Student: The target is a transcriptional regulator from Bombilactobacillus bombi, possibly just one domain of it: MTIGQKIKKLRHAQHITQTELGQHLNMTKSTVSMWERGERTPDISTVIKLAQYFQVSTDYLLDKNAPSKTLNDSSISDLGLILEELLLVIKQNSNLQFWGQPATKSQIARLQTALEITIKLNKNENK

The starting nanobody, numbered sequentially like the target, is: QVQLVESGGGLVQPGRSLRLSCAASGYTLSYYNVAWYRQAPGKQRELVASIWNNGNTFYADSVKGRFTISRDNGKNTVYLQMNSLKPEDTAVYYCNVIRFNYWGQGTQVTVSS

Computed backbone of the complex, before any changes:
């Protein structure tokens, strides 16, 4: 997917118009439309603002071959946040794999249970 | 276990106030950008306000000066304070975690005499 196709996909998922997205970025509807059609490429500062708004990596936006949304870079050093985000990824995606094979419902359930138990136990130690 | 729940909607008279809550469980909401949307019958869903993880806020022109979005990290909750409510504000209000496009179930706000 091009950066323009990714912008359109993210905008549609959020139910916002090209005008509304432009308002967040201090850009016109016409400029957003040109990005989405591939007639213009947003500059680096705008890519950073897009990444901040949608909370995706700039690598996801810029790399045509980047996989689906990855873990948020700001959470890498915090294991609690990594585990929470992994649970959200599992809930949001129906096409997950283990080592290149489609994950079964029982495999997903085991993973989810282990993550939930670890999160609950580690949070209780802080009470 | 992982939830996003809106509350605080209701029926109110014009000019009154309501505070909507968007509470998260199972994850730490303060790291994510959160938006409030609304959808009136027969209309498209529209963005109302957003609060970013760095504290930046955005408001749609139709609510600017009347609505305030805020967050309480201790309660893992984002609020929408709605003052000077008008009949045009009648809608189902949804909160959304932008990173994952995760939506609550919505809460009904009705403004009528």
């Amino acid at each position: 997917m091009t950066i323009g196709q990714k912008i359109k996909k993210l905008r549609h998922a959020q139910h916002i118009t090209q005008t509304e997205l432009g308002q967040h970025l201090n850009m016109t509807k016409s400029t957003v439309s040109m990005w989405e059609r591939g007639e213009r490429t947003p500059d680096i500062s705008t890519v950073i603002k897009l990444a901040q708004y949608f909370q995706v990596s700039t690598d996801y936006l810029l790399d045509k071959n980047a996989p689906s949304k990855t873990l948020n870079d700001s959470s890498i050093s915090d294991l609690g946040l990594i585990l929470e985000e992994l649970l959200l990824v599992i809930k949001q995606n129906s096409n997950l794999q283990f080592w290149g094979q489609p994950a079964t419902k029982s495999q997903i359930a085991r993973l989810q249970t282990a993550l939930e138990i670890t999160i609950k136990l580690n949070k209780n130690e802080n009470k | 276990q992982v939830q996003l729940v809106e509350s605080g909607g209701g029926l109110v008279q014009p000019g009154r106030s309501l505070r909507l809550s968007c509470a998260a469980s199972g994850y730490t909401l303060s790291y994510y950008n959160v938006a409030w949307y609304r959808q009136a019958p027969g209309k498209q869903r529209e963005l109302v306000a957003s609060i970013w993880n760095n504290g930046n806020t955005f408001y749609a022109d139709s609510v600017k000066g009347r609505f305030t979005i805020s967050r309480d990290n201790g309660k893992n909750t984002v609020y929408l304070q709605m003052n000077s409510l008008k009949p045009e504000d009648t809608a189902v209000y949804y909160c959304n975690v932008i990173r994952f496009n995760y939506w609550g179930q919505g809460t009904q706000v009705t403004v009528s005499s």

Tutor: The structures and binding effects here, however plausible, are computed rather than measured.

Student: The first trial is Y32T, in CDR1. What happens?

Tutor: Predicted binding is weaker. The binder's Tyr32 only grazes the target's Gln55, Glu85 and Leu88, yet with threonine no reliable binding pose emerges. The ring may help shape the loop.

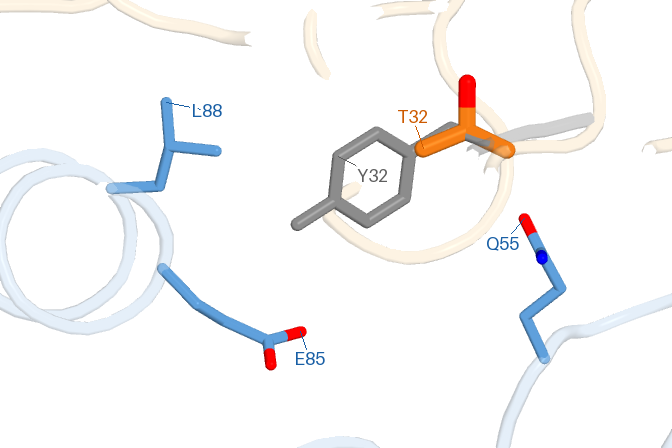
Y32T overlaid on the earlier pose near target Gln55, Glu85 and Leu88, with the old side chain gray, the new one orange and target residues blue. These views use one predicted model apiece and draw its polar contacts as dashes; the description keeps to bonds found in a majority of the models.

Student: What about F100Y, in CDR3?

Tutor: It is predicted to diminish binding. The binder's Phe100 rests against the target's Glu85 and Leu88. Tyrosine adds only a hydroxyl, but the pose becomes uncertain, and the contacts don't say why.

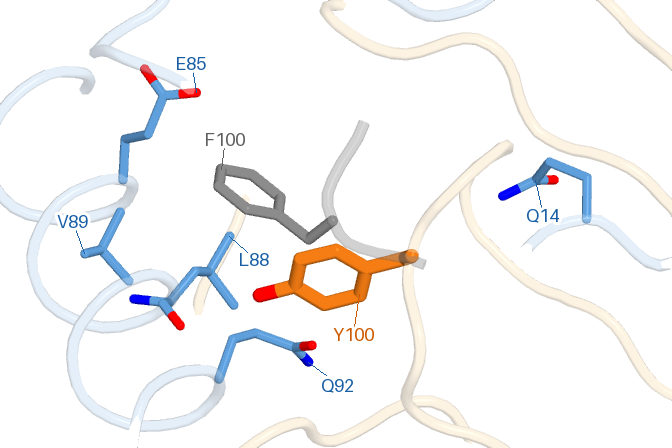
F100Y overlaid on the earlier pose near target Glu85, Leu88 and Gln92.

Student: And Y27D, in CDR1?

Tutor: Predicted binding is much weaker, with no convincing pose. The binder's Tyr27 lies against the target's Glu84 and Leu88. Aspartate probably gives up hydrophobic cover while bringing negative charge toward a glutamate.

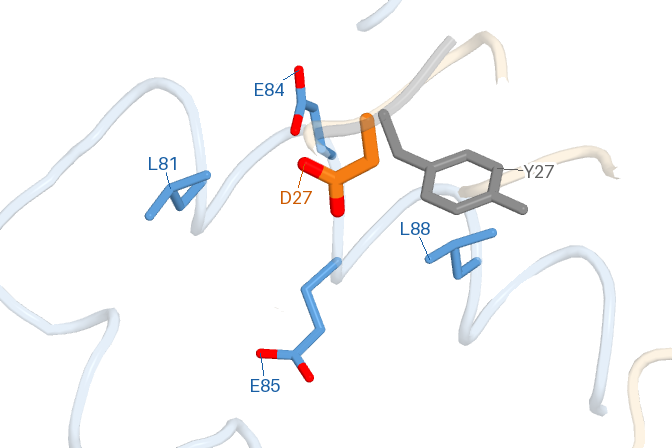
Y27D overlaid on the earlier pose near target Glu84 and Leu88.

Student: How does G26H, next door, fare?

Tutor: It is about level by the score. The binder's Gly26 brushes the target's Glu84, histidine finds no lasting partner, and neighboring Tyr27 stops leaning on Glu84. The starting design remains the current lead.

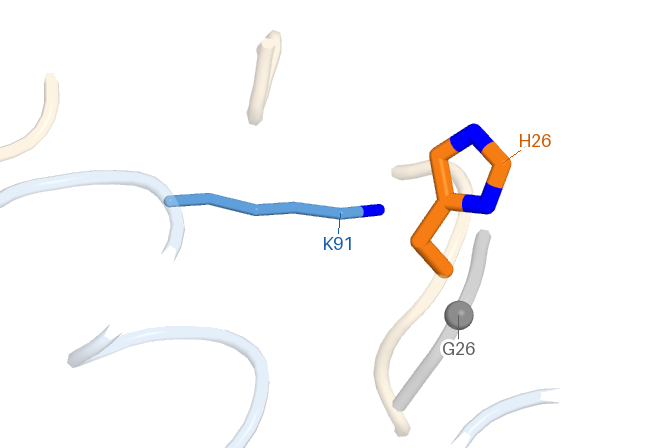
G26H with target Lys91.

Student: What does Y102L do in CDR3?

Tutor: It is predicted to boost binding and becomes the current lead. The binder's Tyr102 hydrogen-bonds to the target's Lys91 and presses against Lys91 and Gln92. Leucine only skims Leu88 and Gln92, and the binder's Asn101 loses its packing against the target's Ala13, so the contacts leave the gain unexplained.

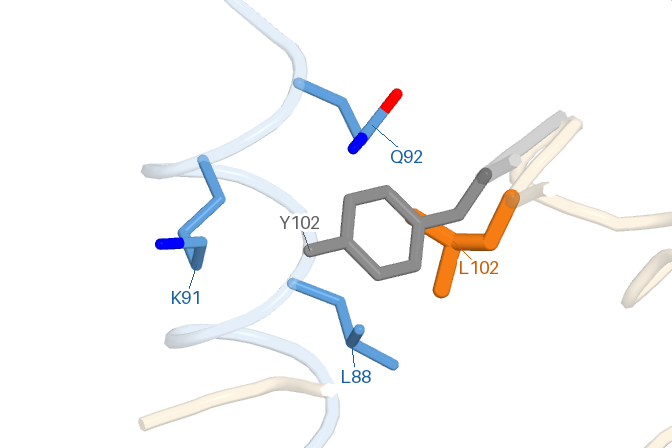
Y102L with target Leu88, Lys91 and Gln92.

Student: Next is Y31Q/R99K/F100Y, spanning CDR1 and CDR3.

Tutor: Predicted binding is stronger, and all three enter the current lead. The binder's Gln31 keeps tyrosine's contacts with the target's Gln55 and Leu81. Lys99 keeps arginine's salt bridge to the target's Glu85, gives up a hydrogen bond to the Gln55 backbone, and bonds to Lys69, Thr70 and Asn72.

Tyr100 retains phenylalanine's packing on the target's Glu85, Leu88, Val89 and Gln92, adding a hydrogen bond to Glu85 and another, from its backbone, to Gln92. The binder's Asn101 also bonds to Gln92, and Leu102 settles against the target's Lys91. This trial cannot apportion credit, but F100Y alone was unfavorable earlier, so context seems to matter.

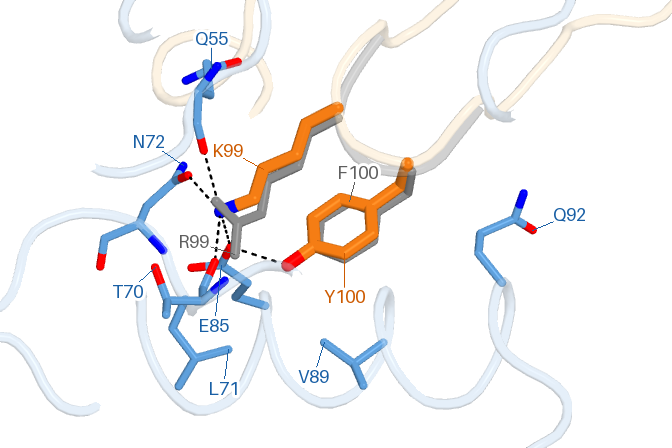
R99K/F100Y with target Gln55, Thr70, Asn72, Glu85 and Gln92.

Student: How about Y27R/Q31E/Y100D, in the same loops?

Tutor: That is far inferior by the score, with no dependable pose. It removes both binder rings that rest on the target's Leu88 and puts a charge at position 31, beside the target's Leu81. Aspartate at 100 might also repel the target's Glu85, though no single swap can be blamed.

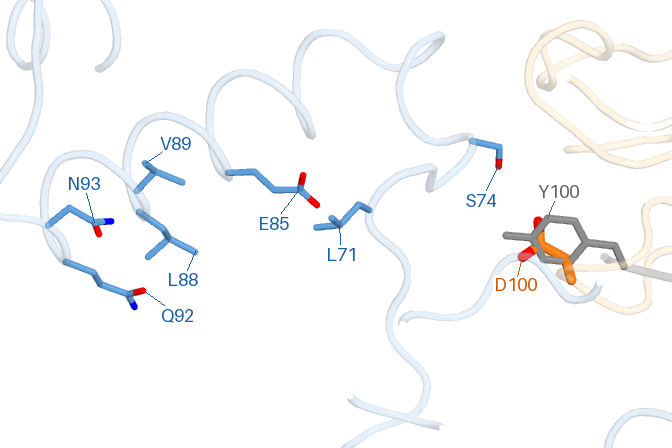
Y100D with target Glu85, Leu88, Val89 and Gln92.

Student: And L102K, in CDR3?

Tutor: It is predicted to diminish binding sharply, leaving the pose unresolved. In the current lead, Leu102 nestles against the target's Lys91 and Gln92. A lysine there plausibly meets repulsion from Lys91.

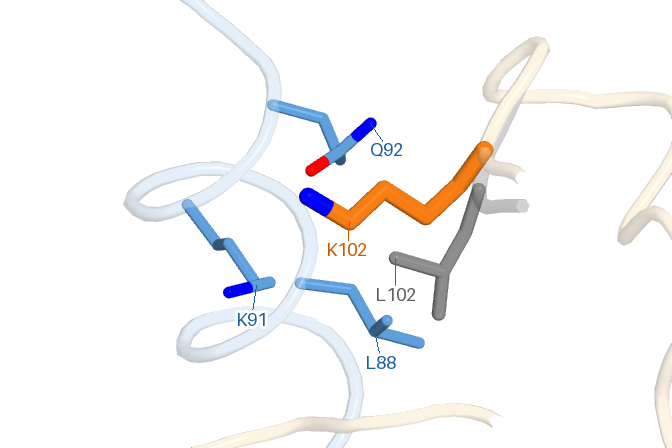
L102K overlaid on the earlier pose near target Leu88, Lys91 and Gln92.

Student: What if K99R restores the CDR3 arginine?

Tutor: Predicted binding is weaker, so lysine stays. Both residues form a salt bridge with the target's Glu85 and contact Gln55, Lys69 and Thr70. Arginine regains the bond to the Gln55 backbone but misses Asn72. Lysine's smaller charged tip may fit this polar niche better.

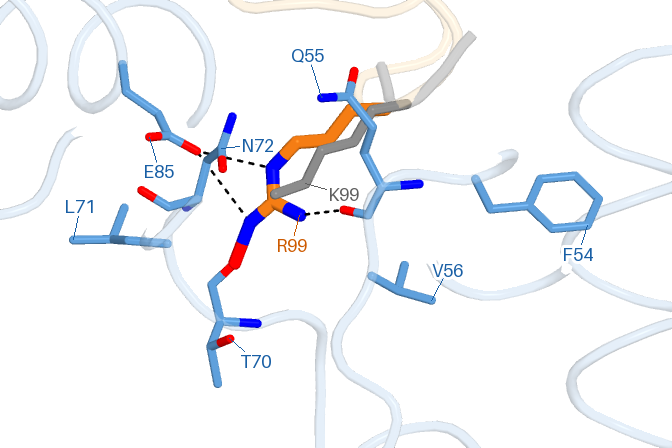
K99R with target Gln55, Thr70, Asn72 and Glu85.

Student: What comes of N33T/F58M/Y100W, one swap in each CDR?

Tutor: The set is inferior by the score. The binder's Thr33 keeps asparagine's bonds to the target's Gln52, Tyr53 and Gln55, and Met58 touches the target's His24 as phenylalanine does. Trp100 reaches the target's Lys69 but drops the hydrogen bonds to Glu85 and Gln92. The binder's Tyr32 gains a contact, while Val2, Asn101 and Leu102 each lose one. The lost bonds may matter, but the swaps aren't separated here.

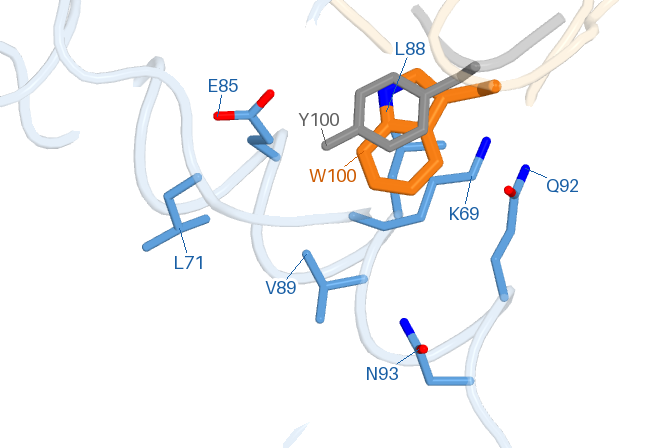
Y100W with target Lys69, Glu85, Leu88 and Gln92.

Student: And N56I, in CDR2?

Tutor: Predicted binding is far weaker, and no trustworthy pose appears. The binder's Asn56 has no persistent target partner, so contacts offer no explanation. Asparagine often supports tight turns that branched isoleucine handles poorly, which could apply here.

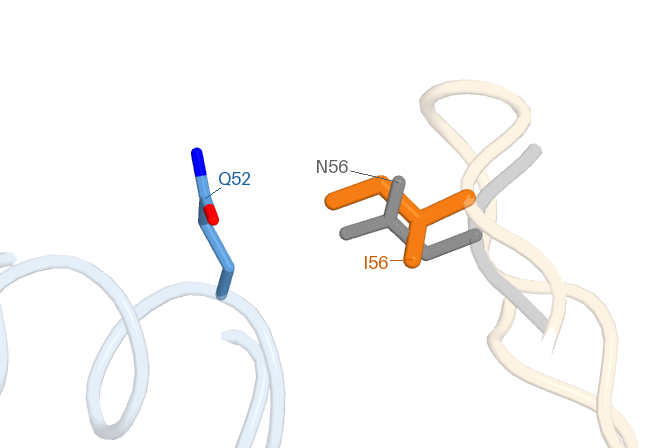
N56I with target Gln52.

Student: What about W52E, also in CDR2?

Tutor: It is superior by the score and joins the current lead. The binder's Trp52 lies against the target's His24, Gln52 and Tyr53. Glutamate touches only Gln52 but hydrogen-bonds to it, and the binder's Asn101 gains a bond to the target's Gln14. A polar partner may suit this spot better than a bulky ring.

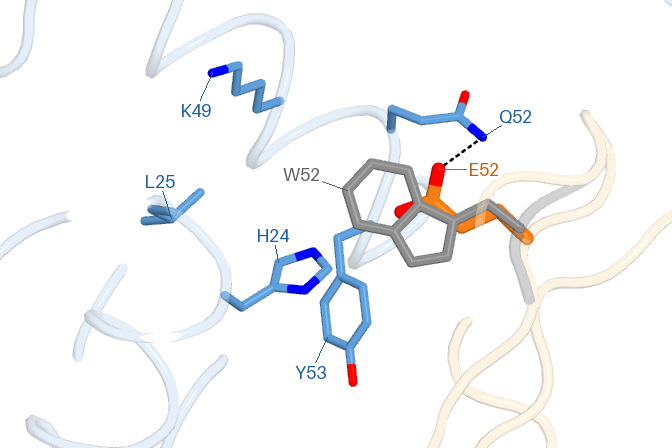
W52E with target His24, Gln52 and Tyr53.

Student: How does N33T do alone, in CDR1?

Tutor: It is predicted to diminish binding greatly, with no settled pose. The binder's Asn33 bonds to the target's backbone at Gln52 and Tyr53, and through its own backbone to Gln55. Threonine kept those bonds in the earlier triple swap, so its fit may depend on its surroundings, but neither trial favors it.

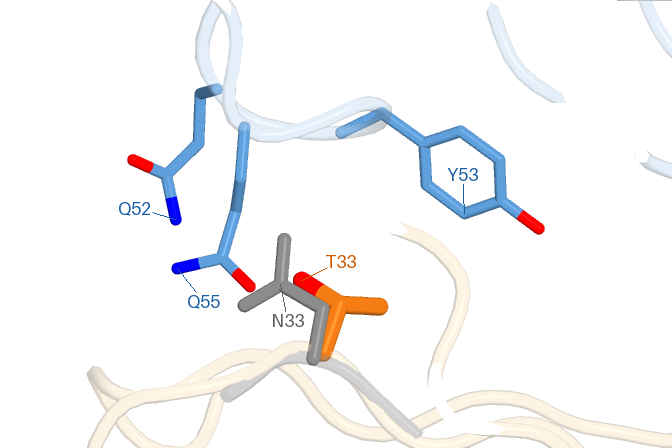
N33T overlaid on the earlier pose near target Gln52, Tyr53 and Gln55.

Student: And Y27F, in the same loop?

Tutor: Predicted binding is stronger, so the current lead takes Phe27. Either ring rests on the target's Leu88, and the contacts show no difference. Perhaps the hydroxyl is a burden in a hydrophobic spot, which would fit the poor showing of aspartate.

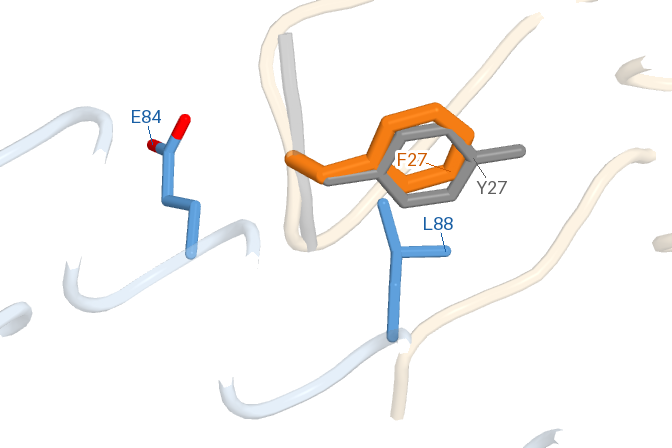
Y27F with target Glu84 and Leu88.

Student: What does Y100W do by itself in CDR3?

Tutor: It is inferior by the score. Tryptophan keeps the packing and adds the target's Lys69, but again loses the bonds to Glu85 and Gln92. The binder's Val2, Asn101 and Leu102 also lose contacts with the target's Leu87, Gln92 and Lys91, respectively. The larger ring seems to unsettle its neighbors.

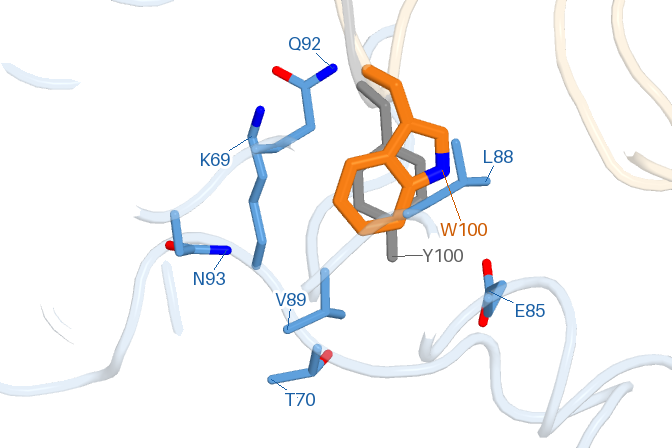
Y100W with target Lys69, Glu85, Leu88 and Gln92.

Student: And Y100G?

Tutor: Predicted binding is much weaker. Glycine holds none of tyrosine's contacts with the target's Glu85, Leu88, Val89 and Gln92. The binder's Phe27 also leaves Leu88, while its Lys99 and Asn101 lose their bonds to the target's Asn72 and Gln92. The ring appears to brace this whole region.

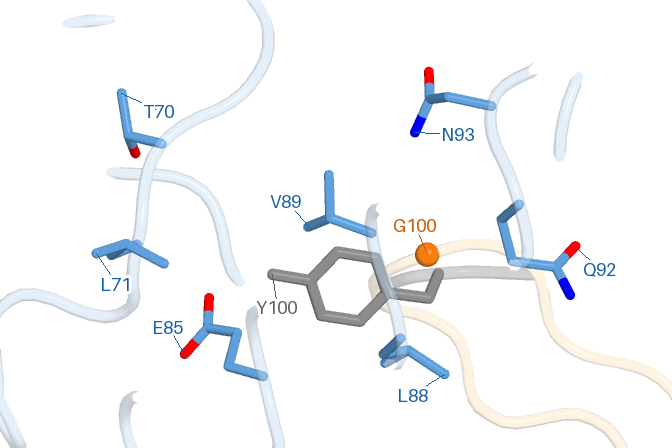
Y100G with target Glu85, Leu88, Val89 and Gln92.

Student: Which design comes out best overall?

Tutor: The one carrying Y27F/Y31Q/W52E/R99K/F100Y/Y102L, with a confidently modelled interface and far stronger predicted binding than the start: QVQLVESGGGLVQPGRSLRLSCAASGFTLSQYNVAWYRQAPGKQRELVASIENNGNTFYADSVKGRFTISRDNGKNTVYLQMNSLKPEDTAVYYCNVIKYNLWGQGTQVTVSS

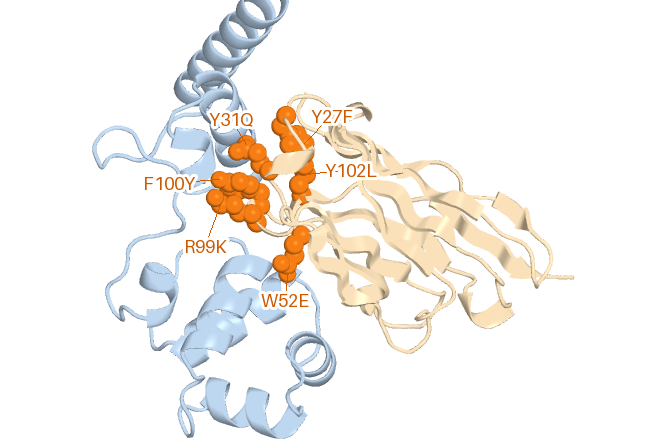
The final complex, with the target pale blue, the binder pale orange and changed side chains as orange spheres.

Student: So what does this target want from a binder?

Tutor: The predictions favor covering the target's helix around Leu88 with phenylalanine at binder position 27 and a ring at 100, where tyrosine, in its final surroundings, also bonds to Glu85. They favor lysine at 99 for the target's Glu85 and Asn72, leucine at 102 beside Lys91, and asparagine at 33 and glutamate at 52 around Gln52. The binder's Thr28, Tyr37 and Ile98 stay engaged with the target's Glu84, Gln14 and Tyr53, respectively, though they go untested.

The predictions disfavor aspartate at binder position 27, lysine at 102, and tryptophan or glycine at 100. They also argue for keeping the binder's Tyr32 and Asn56, since even residues with little target contact can be costly to replace.